Side chain by side chain through a minibinder interface

The surface this binder covers is built from two stretches of beta strand, the loops beside them and a little helix. It belongs to a gamma-butyrobetaine hydroxylase-like N-terminal domain-containing protein from Magnetococcales.

The target sequence: MKLDQTRFGSAHLPTEIRQISAEKVLEITWENGLKSRYSMEALRVFCPCAECRGHTPDQKKLIDGKLDVTLKMIEPVGHYAVRLGFSDDHDSGIYDWEMLFDLDENMETYWKGYEAELQQAGKRRRPSVFAIKVV

The starting minibinder, 76 residues long: QPPDWRIKFERDPDSGRWVSVLYRAGLTEATARRVAARIRRRKPDADIEVIVLTGDGVAFYLFDASLIADVQRELQ

Predicted complex (target, then binder):
């Protein structure tokens, strides 16, 4: 019987998490030596919390205007997940390692879908200028 | 500016327990020890150590990963 490589040096188990603010990136190093890089925007956009994802697909919230968001907090949850706090004060998402691995593996597909949703809704990745009052 | 956190997950060779090693650029020993003391006042049983590294670096050695958030909040 051949042992599953992912279970021995599992890409599901991180050895290091780095916040790289200059690039607005979270980097995860997995036990098998692979590295995953996530833009802080993508992590915010795909937040799995009940508010952002909802309990059913029709409750999913389209997150926009988060191009410049950064991380404020990285809180591991047990040995199976991380809770992320963002500069917009959103901190309710718990990202398990399976989700993070899936997100990295399929980011191109997920991001293209997100961009299409933004276009269809007439929304933008950039923060709204109207949030900065010009009187 | 947001701090650049680096978190390593290691096995303590003596106990076999998971340990979280928490780094931040510019952290001083004096600040780290003050943070640890503040956490212990709120959580007297907090298993937290301050480790001085080569080159004057400092890290927190945390045997409970939930303490990472406590450290980060103290340093905001």
């Amino acid at each position: 019987m051949k042992l599953d490589q992912t279970r021995f040096g599992s890409a599901h188990l991180p050895t290091e998490i780095r916040q790289i603010s200059a690039e607005k990136v979270l980097e995860i190093t997995w036990e098998n030596g692979l590295k995953s890089r996530y833009s802080m925007e993508a992590l915010r956009v795909f937040c799995p919390c009940a508010e952002c994802r909802g309990h059913t697909p029709d409750q999913k919230k389209l997150i926009d205007g988060k191009l410049d968001v950064t991380l404020k907090m990285i809180e591991p949850v047990g040995h199976y997940a991380v809770r992320l706090g963002f500069s917009d004060d959103h901190d309710s998402g718990i990202y398990d390692w399976e989700m993070l691995f899936d997100l990295d593996e399929n980011m191109e597909t997920y991001w293209k879908g997100y961009e299409a949703e933004l276009q269809q809704a007439g929304k933008r990745r950039r923060p709204s200028v109207f949030a900065i009052k010009v009187v | 500016q947001p701090p650049d956190w680096r978190i390593k997950f290691e096995r303590d060779p003596d106990s076999g327990r998971w340990v979280s090693v928490l780094y931040r650029a510019g952290l001083t020993e004096a600040t780290a020890r003050r943070v640890a003391a503040r956490i212990r006042r709120r959580k007297p049983d907090a298993d937290i150590e301050v480790i001085v590294l080569t080159g004057d670096g400092v890290a927190f050695y945390l045997f409970d990963a939930s303490l990472i958030a406590d450290v980060q909040r103290e340093l905001q």

All structures here are computed, and every verdict on binding is a prediction drawn from them, not a measurement. Each mutant is made from the current lead, the best design so far, and compared with it.

We begin with R6V. On the binder's first strand, Arg6 forms a salt bridge with target Glu16 and rests against target Arg18. Against the current lead, the variant roughly ties on predicted affinity and is set aside. Valine touches both residues without a charge, suggesting the salt bridge adds little.

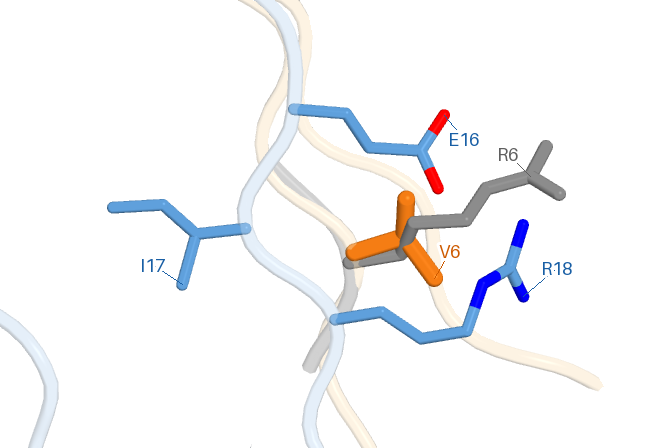
R6V beside target Glu16, Ile17 and Arg18, with the old side chain gray, the new one orange and target residues blue. Only one of the repeated predictions is pictured each time, with dashes for its possible hydrogen bonds; only those that persist from model to model count as bonds in the text.

A69S changes an alanine in the binder's second helix that grazes target Met73 and Glu75. For this binder, the mutation is predicted to be about neutral. Serine settles against Met73, apparently to little benefit, and alanine stays.

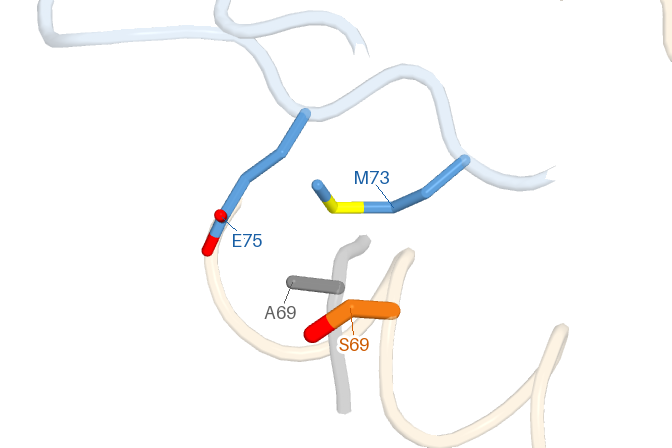
A69S with target Met73 and Glu75.

Consider S66Y, in the same helix, where serine just brushes target Glu75. Modeled affinity is neither clearly raised nor lowered. Tyrosine finds no lasting contact, so its bulk probably goes unused. The lead keeps serine.

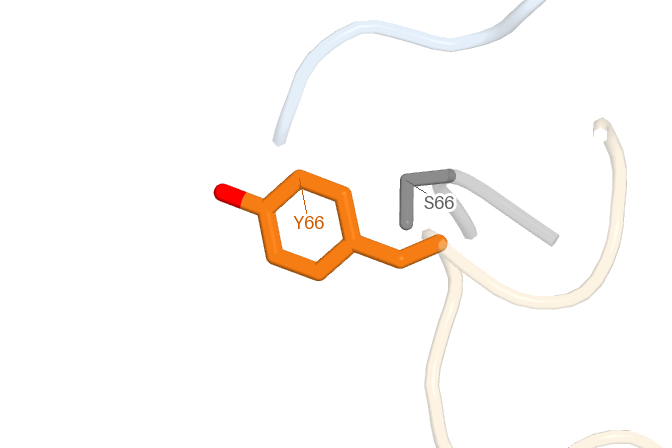
S66Y, with no target residue near enough to draw.

I7Y replaces a first-strand isoleucine that hydrogen bonds, backbone to backbone, with target Ile17 and leans on target Ile74. Carrying it, the binder is severely impaired in predicted binding. The mutant cannot be placed reliably on the target, perhaps because the ring is too large for this spot. Isoleucine stays.

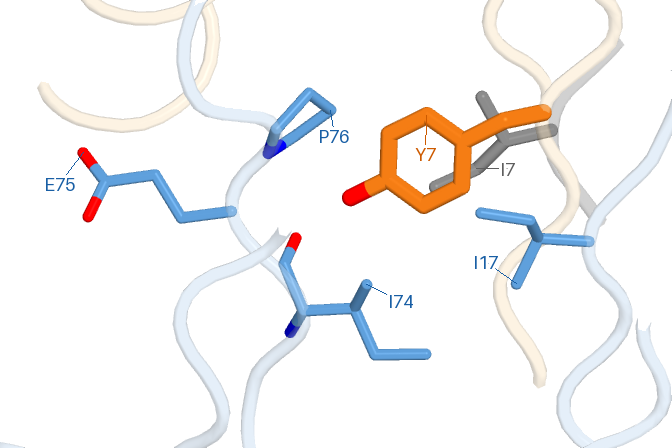
I7Y with target Ile17, Ile74, Glu75 and Pro76.

W5L sits on the same strand, where tryptophan pairs its backbone with that of target Gln19. In the model, this mutant looks like an improvement, and it becomes the current lead. Leucine keeps the hydrogen bond, while binder Asp4 loses some packing against target Ser21. A smaller side chain may fit more easily, though the contacts don't explain the gain.

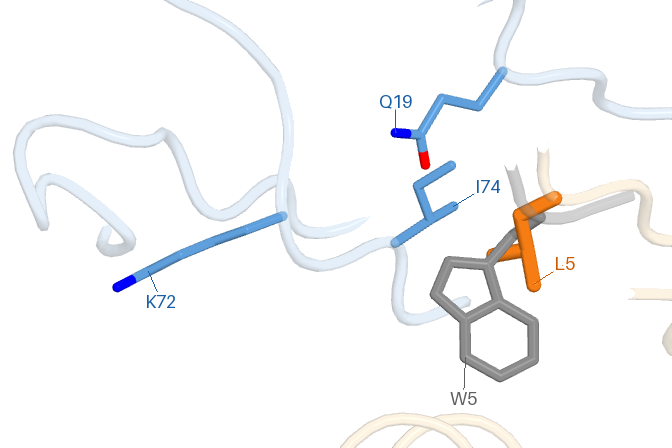
W5L with target Gln19, Lys72 and Ile74.

A65Q lengthens a second-helix alanine that has no consistent contact with the target. The mutation is predicted to make the binder more potent at binding, and it is carried forward. Glutamine lies against target His79 and hydrogen bonds to it, so its reach and polar tip probably engage a loop that alanine cannot.

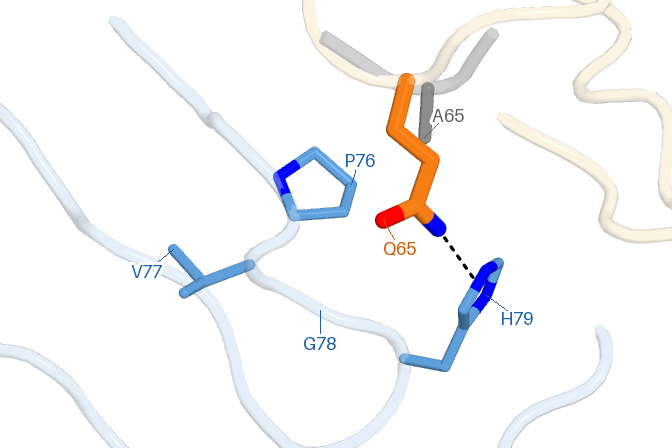
A65Q with target Pro76, Val77, Gly78 and His79.

I68V trims a nearby binder isoleucine that rests on target Pro76. Against the current lead, the variant wins on predicted affinity and takes over. Valine still touches Pro76, and binder Gln65 now does too, while adding hydrogen bonds to the backbone of target Gly78 and His79. Losing one carbon may let the helix settle closer.

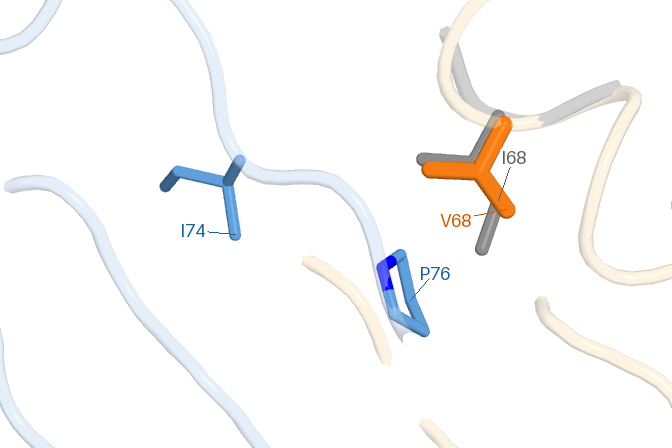
I68V with target Ile74 and Pro76.

F9D swaps out a first-strand phenylalanine that nestles among target Pro14, Ile17 and Pro76 and shares a backbone hydrogen bond with target Thr15. For this binder, the mutation greatly hinders predicted binding and is dropped. No dependable bound arrangement emerges. A small, charged aspartate is probably a poor match for this nonpolar patch.

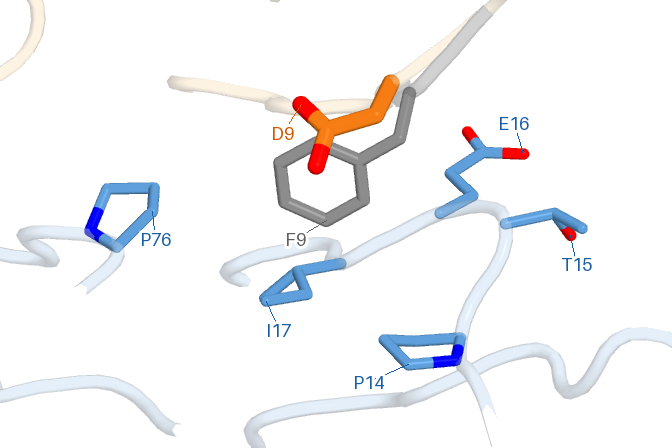
F9D laid onto the earlier design's pose, with target Pro14, Thr15, Glu16, Ile17 and Pro76.

Now take L5Y, where the binder's leucine holds the backbone bond to target Gln19. Relative to the current lead, computed affinity is lowered, so leucine remains. Tyrosine keeps that bond, but binder Gln1 and Pro2 lose their packing against target Ser21 as Asp4 regains its own. An aromatic ring here may nudge the binder's N-terminus out of place.

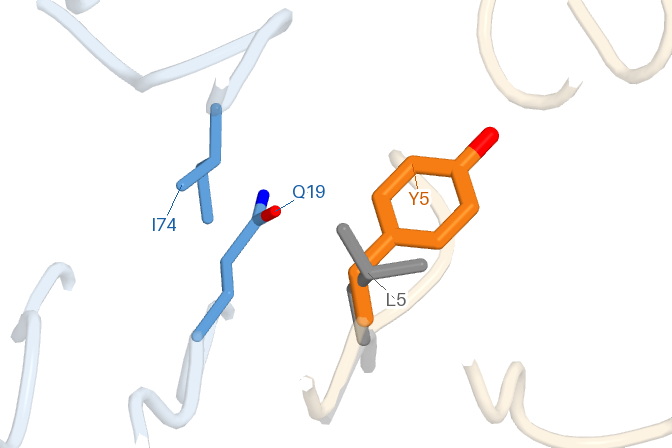
L5Y with target Gln19 and Ile74.

Q1T alters the binder's first residue, which lies against target Ser21 and Ala22. With it, the binder is essentially unchanged in predicted binding, and the lead stands. Threonine makes no stable contact, suggesting that glutamine's contacts matter little.

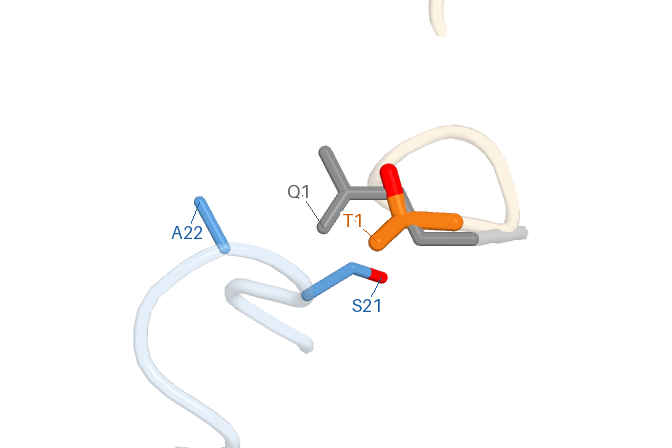
Q1T with target Ser21 and Ala22.

W18P and Y61K arrive together. Binder Trp18, on the second strand, touches target Phe8 and His79, while Tyr61, on the fourth, has no regular target partner. The double mutant looks like a step forward in predicted binding and becomes the current lead. Pro18 retains only the His79 contact, and Lys61 picks up none. These contacts don't account for the gain, and neither mutation can be credited alone.

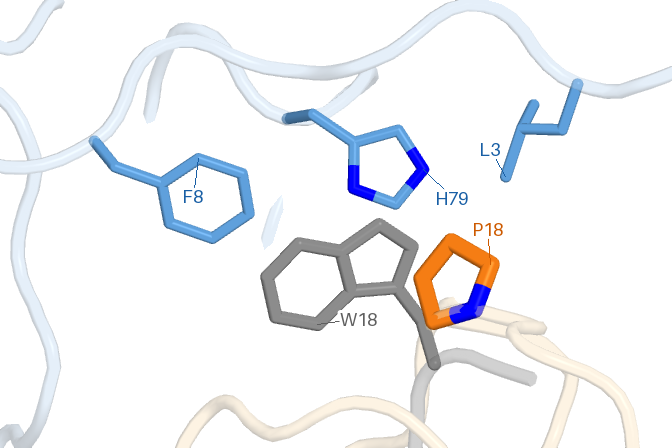
W18P with target Leu3, Phe8 and His79.

D4L and R73L are also paired. Binder Asp4 touches target Ile20 and hydrogen bonds to target Ser21, while binder Arg73 skims target Met73. Together they leave the binder about equally potent in modeled binding, and neither is kept. Leu4 trades its old contacts for a backbone bond to target Gln19, Leu73 rests on Met73, and other contacts shift near the binder's N-terminus. Gains and losses may cancel.

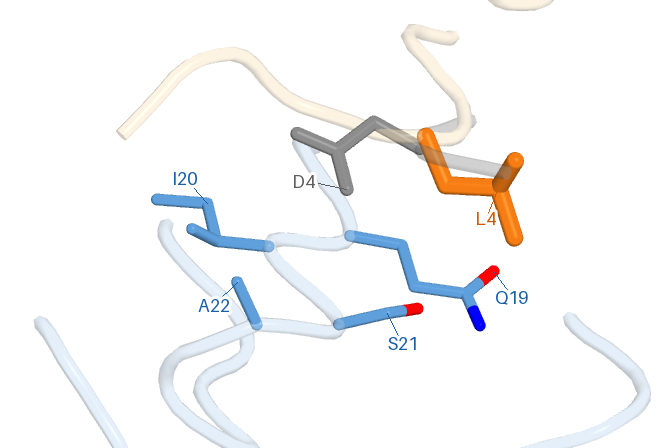
D4L with target Gln19, Ile20, Ser21 and Ala22.

Q72M changes a second-helix glutamine that touches target Met73 and hydrogen bonds to the backbone of target Ile74. Against the current lead, the variant loses on predicted affinity and is set aside. Methionine touches both residues but lacks the hydrogen bond, which the packing apparently cannot replace.

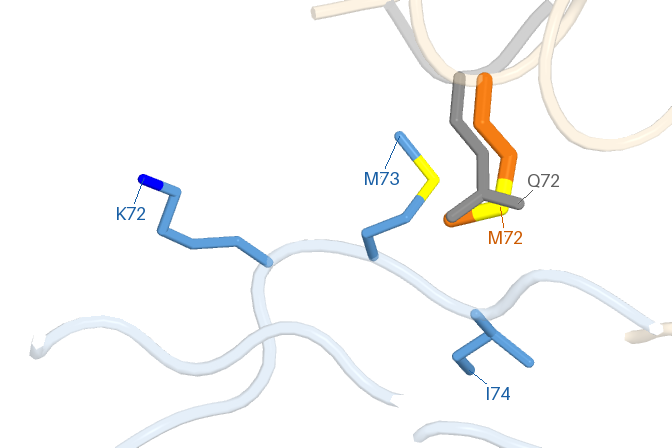
Q72M with target Lys72, Met73 and Ile74.

L5W puts tryptophan where the binder's leucine now both touches target Gln19 and bonds to its backbone. The mutation hinders binding in the model, so leucine stays. Both contacts survive, but binder Pro2 loses a backbone hydrogen bond to target Ser21. As with tyrosine, a ring seems to disturb the neighboring loop.

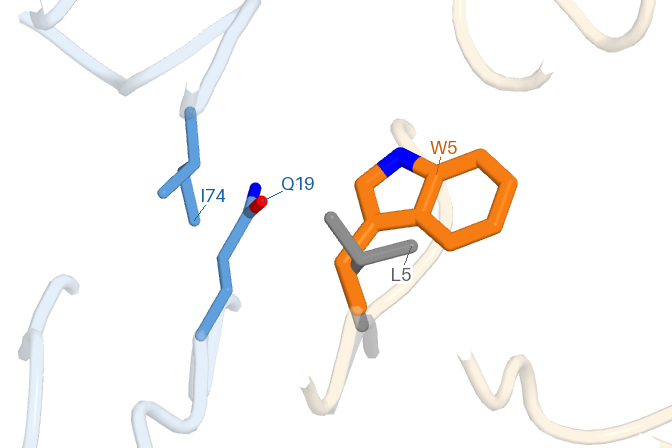
L5W with target Gln19 and Ile74.

Consider T54P, at a binder loop threonine with no steady hold on the target. Predicted affinity hardly moves, and threonine is retained. Proline doesn't engage the target either, which likely explains the tie.

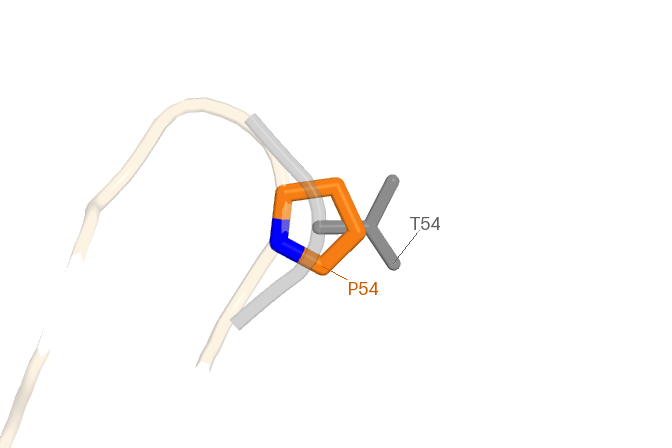
T54P, with no target residue close enough to show.

I7Y comes up on the current lead too, where binder Ile7 still pairs with target Ile17 and touches target Ile74. Carrying it, the binder is heavily impaired in computed binding, and the mutant is dropped. This time tyrosine keeps those contacts, reaches target Pro76 and hydrogen bonds to the Ile74 backbone. But binder Pro2 loses its bond to target Ser21, and binder Ala69 and Gln72 slip off target Glu75 and Met73, respectively. The ring may be wedging the rest of the interface apart.

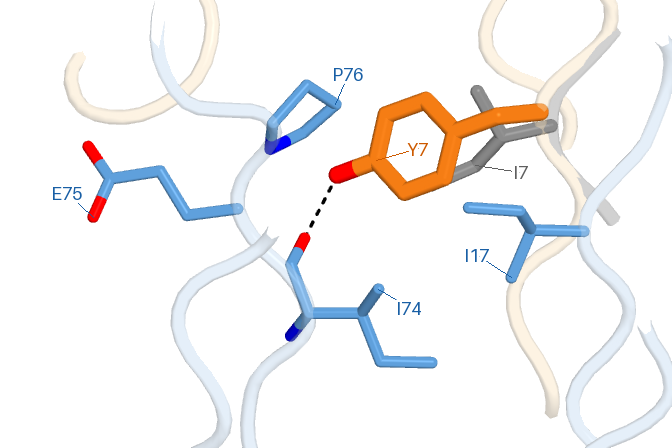
I7Y with target Ile17, Ile74, Glu75 and Pro76.

Q72I replaces the binder glutamine that lies on target Met73 and bonds to the backbone of target Ile74. Honestly, this mutant looks like a big step backward in predicted binding, and glutamine stays. Isoleucine only grazes target Ile74, Glu75 and Pro76. Binder Ile7 shifts from Ile74 to Pro76, and binder Gln65 loses its hydrogen bonds to target His79. That wider disruption may be why this branched residue costs more than methionine.

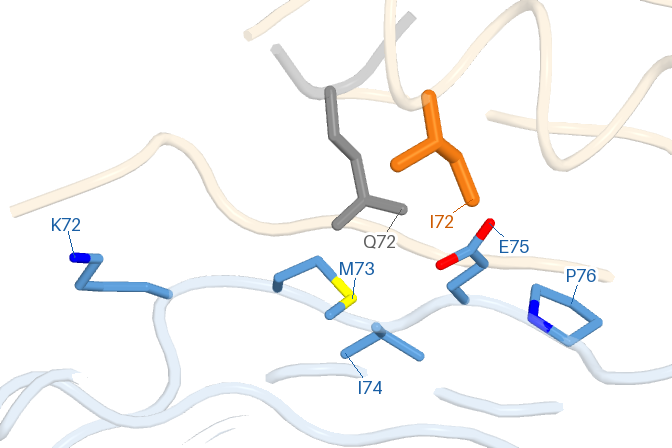
Q72I with target Lys72, Met73, Ile74, Glu75 and Pro76.

The best design overall carries W5L, A65Q, I68V, W18P and Y61K. It is predicted to bind far better than the start, with a confidently modeled interface.

Its sequence: QPPDLRIKFERDPDSGRPVSVLYRAGLTEATARRVAARIRRRKPDADIEVIVLTGDGVAFKLFDQSLVADVQRELQ

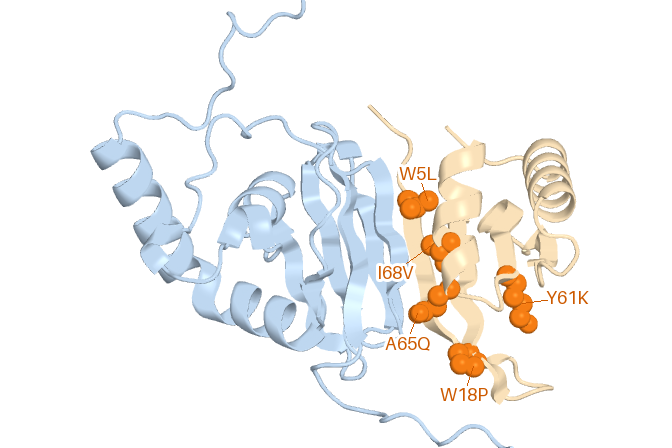
The final complex, with the target pale blue, the binder pale orange and side chains that differ from the start as orange spheres.

For this target, the predictions favor a binder strand whose positions 5, 7 and 9 pair through the backbone with target Gln19, Ile17 and Thr15. They prefer leucine at 5, isoleucine at 7 against target Ile74, and phenylalanine at 9 on the nonpolar patch around target Pro76.

From the binder's helix, they favor glutamines at 65 and 72, hydrogen bonding to the target's His79 loop and Ile74 backbone, with a compact valine at 68 between them. Binder Pro18 and Lys61 are supported only as a pair, and positions 1, 6, 54, 66 and 69 tolerate the substitutions tried. The changes to avoid, by these predictions, are large aromatic rings at 5 or 7, aspartate at 9, and nonpolar replacements that give up the hydrogen bond at 72.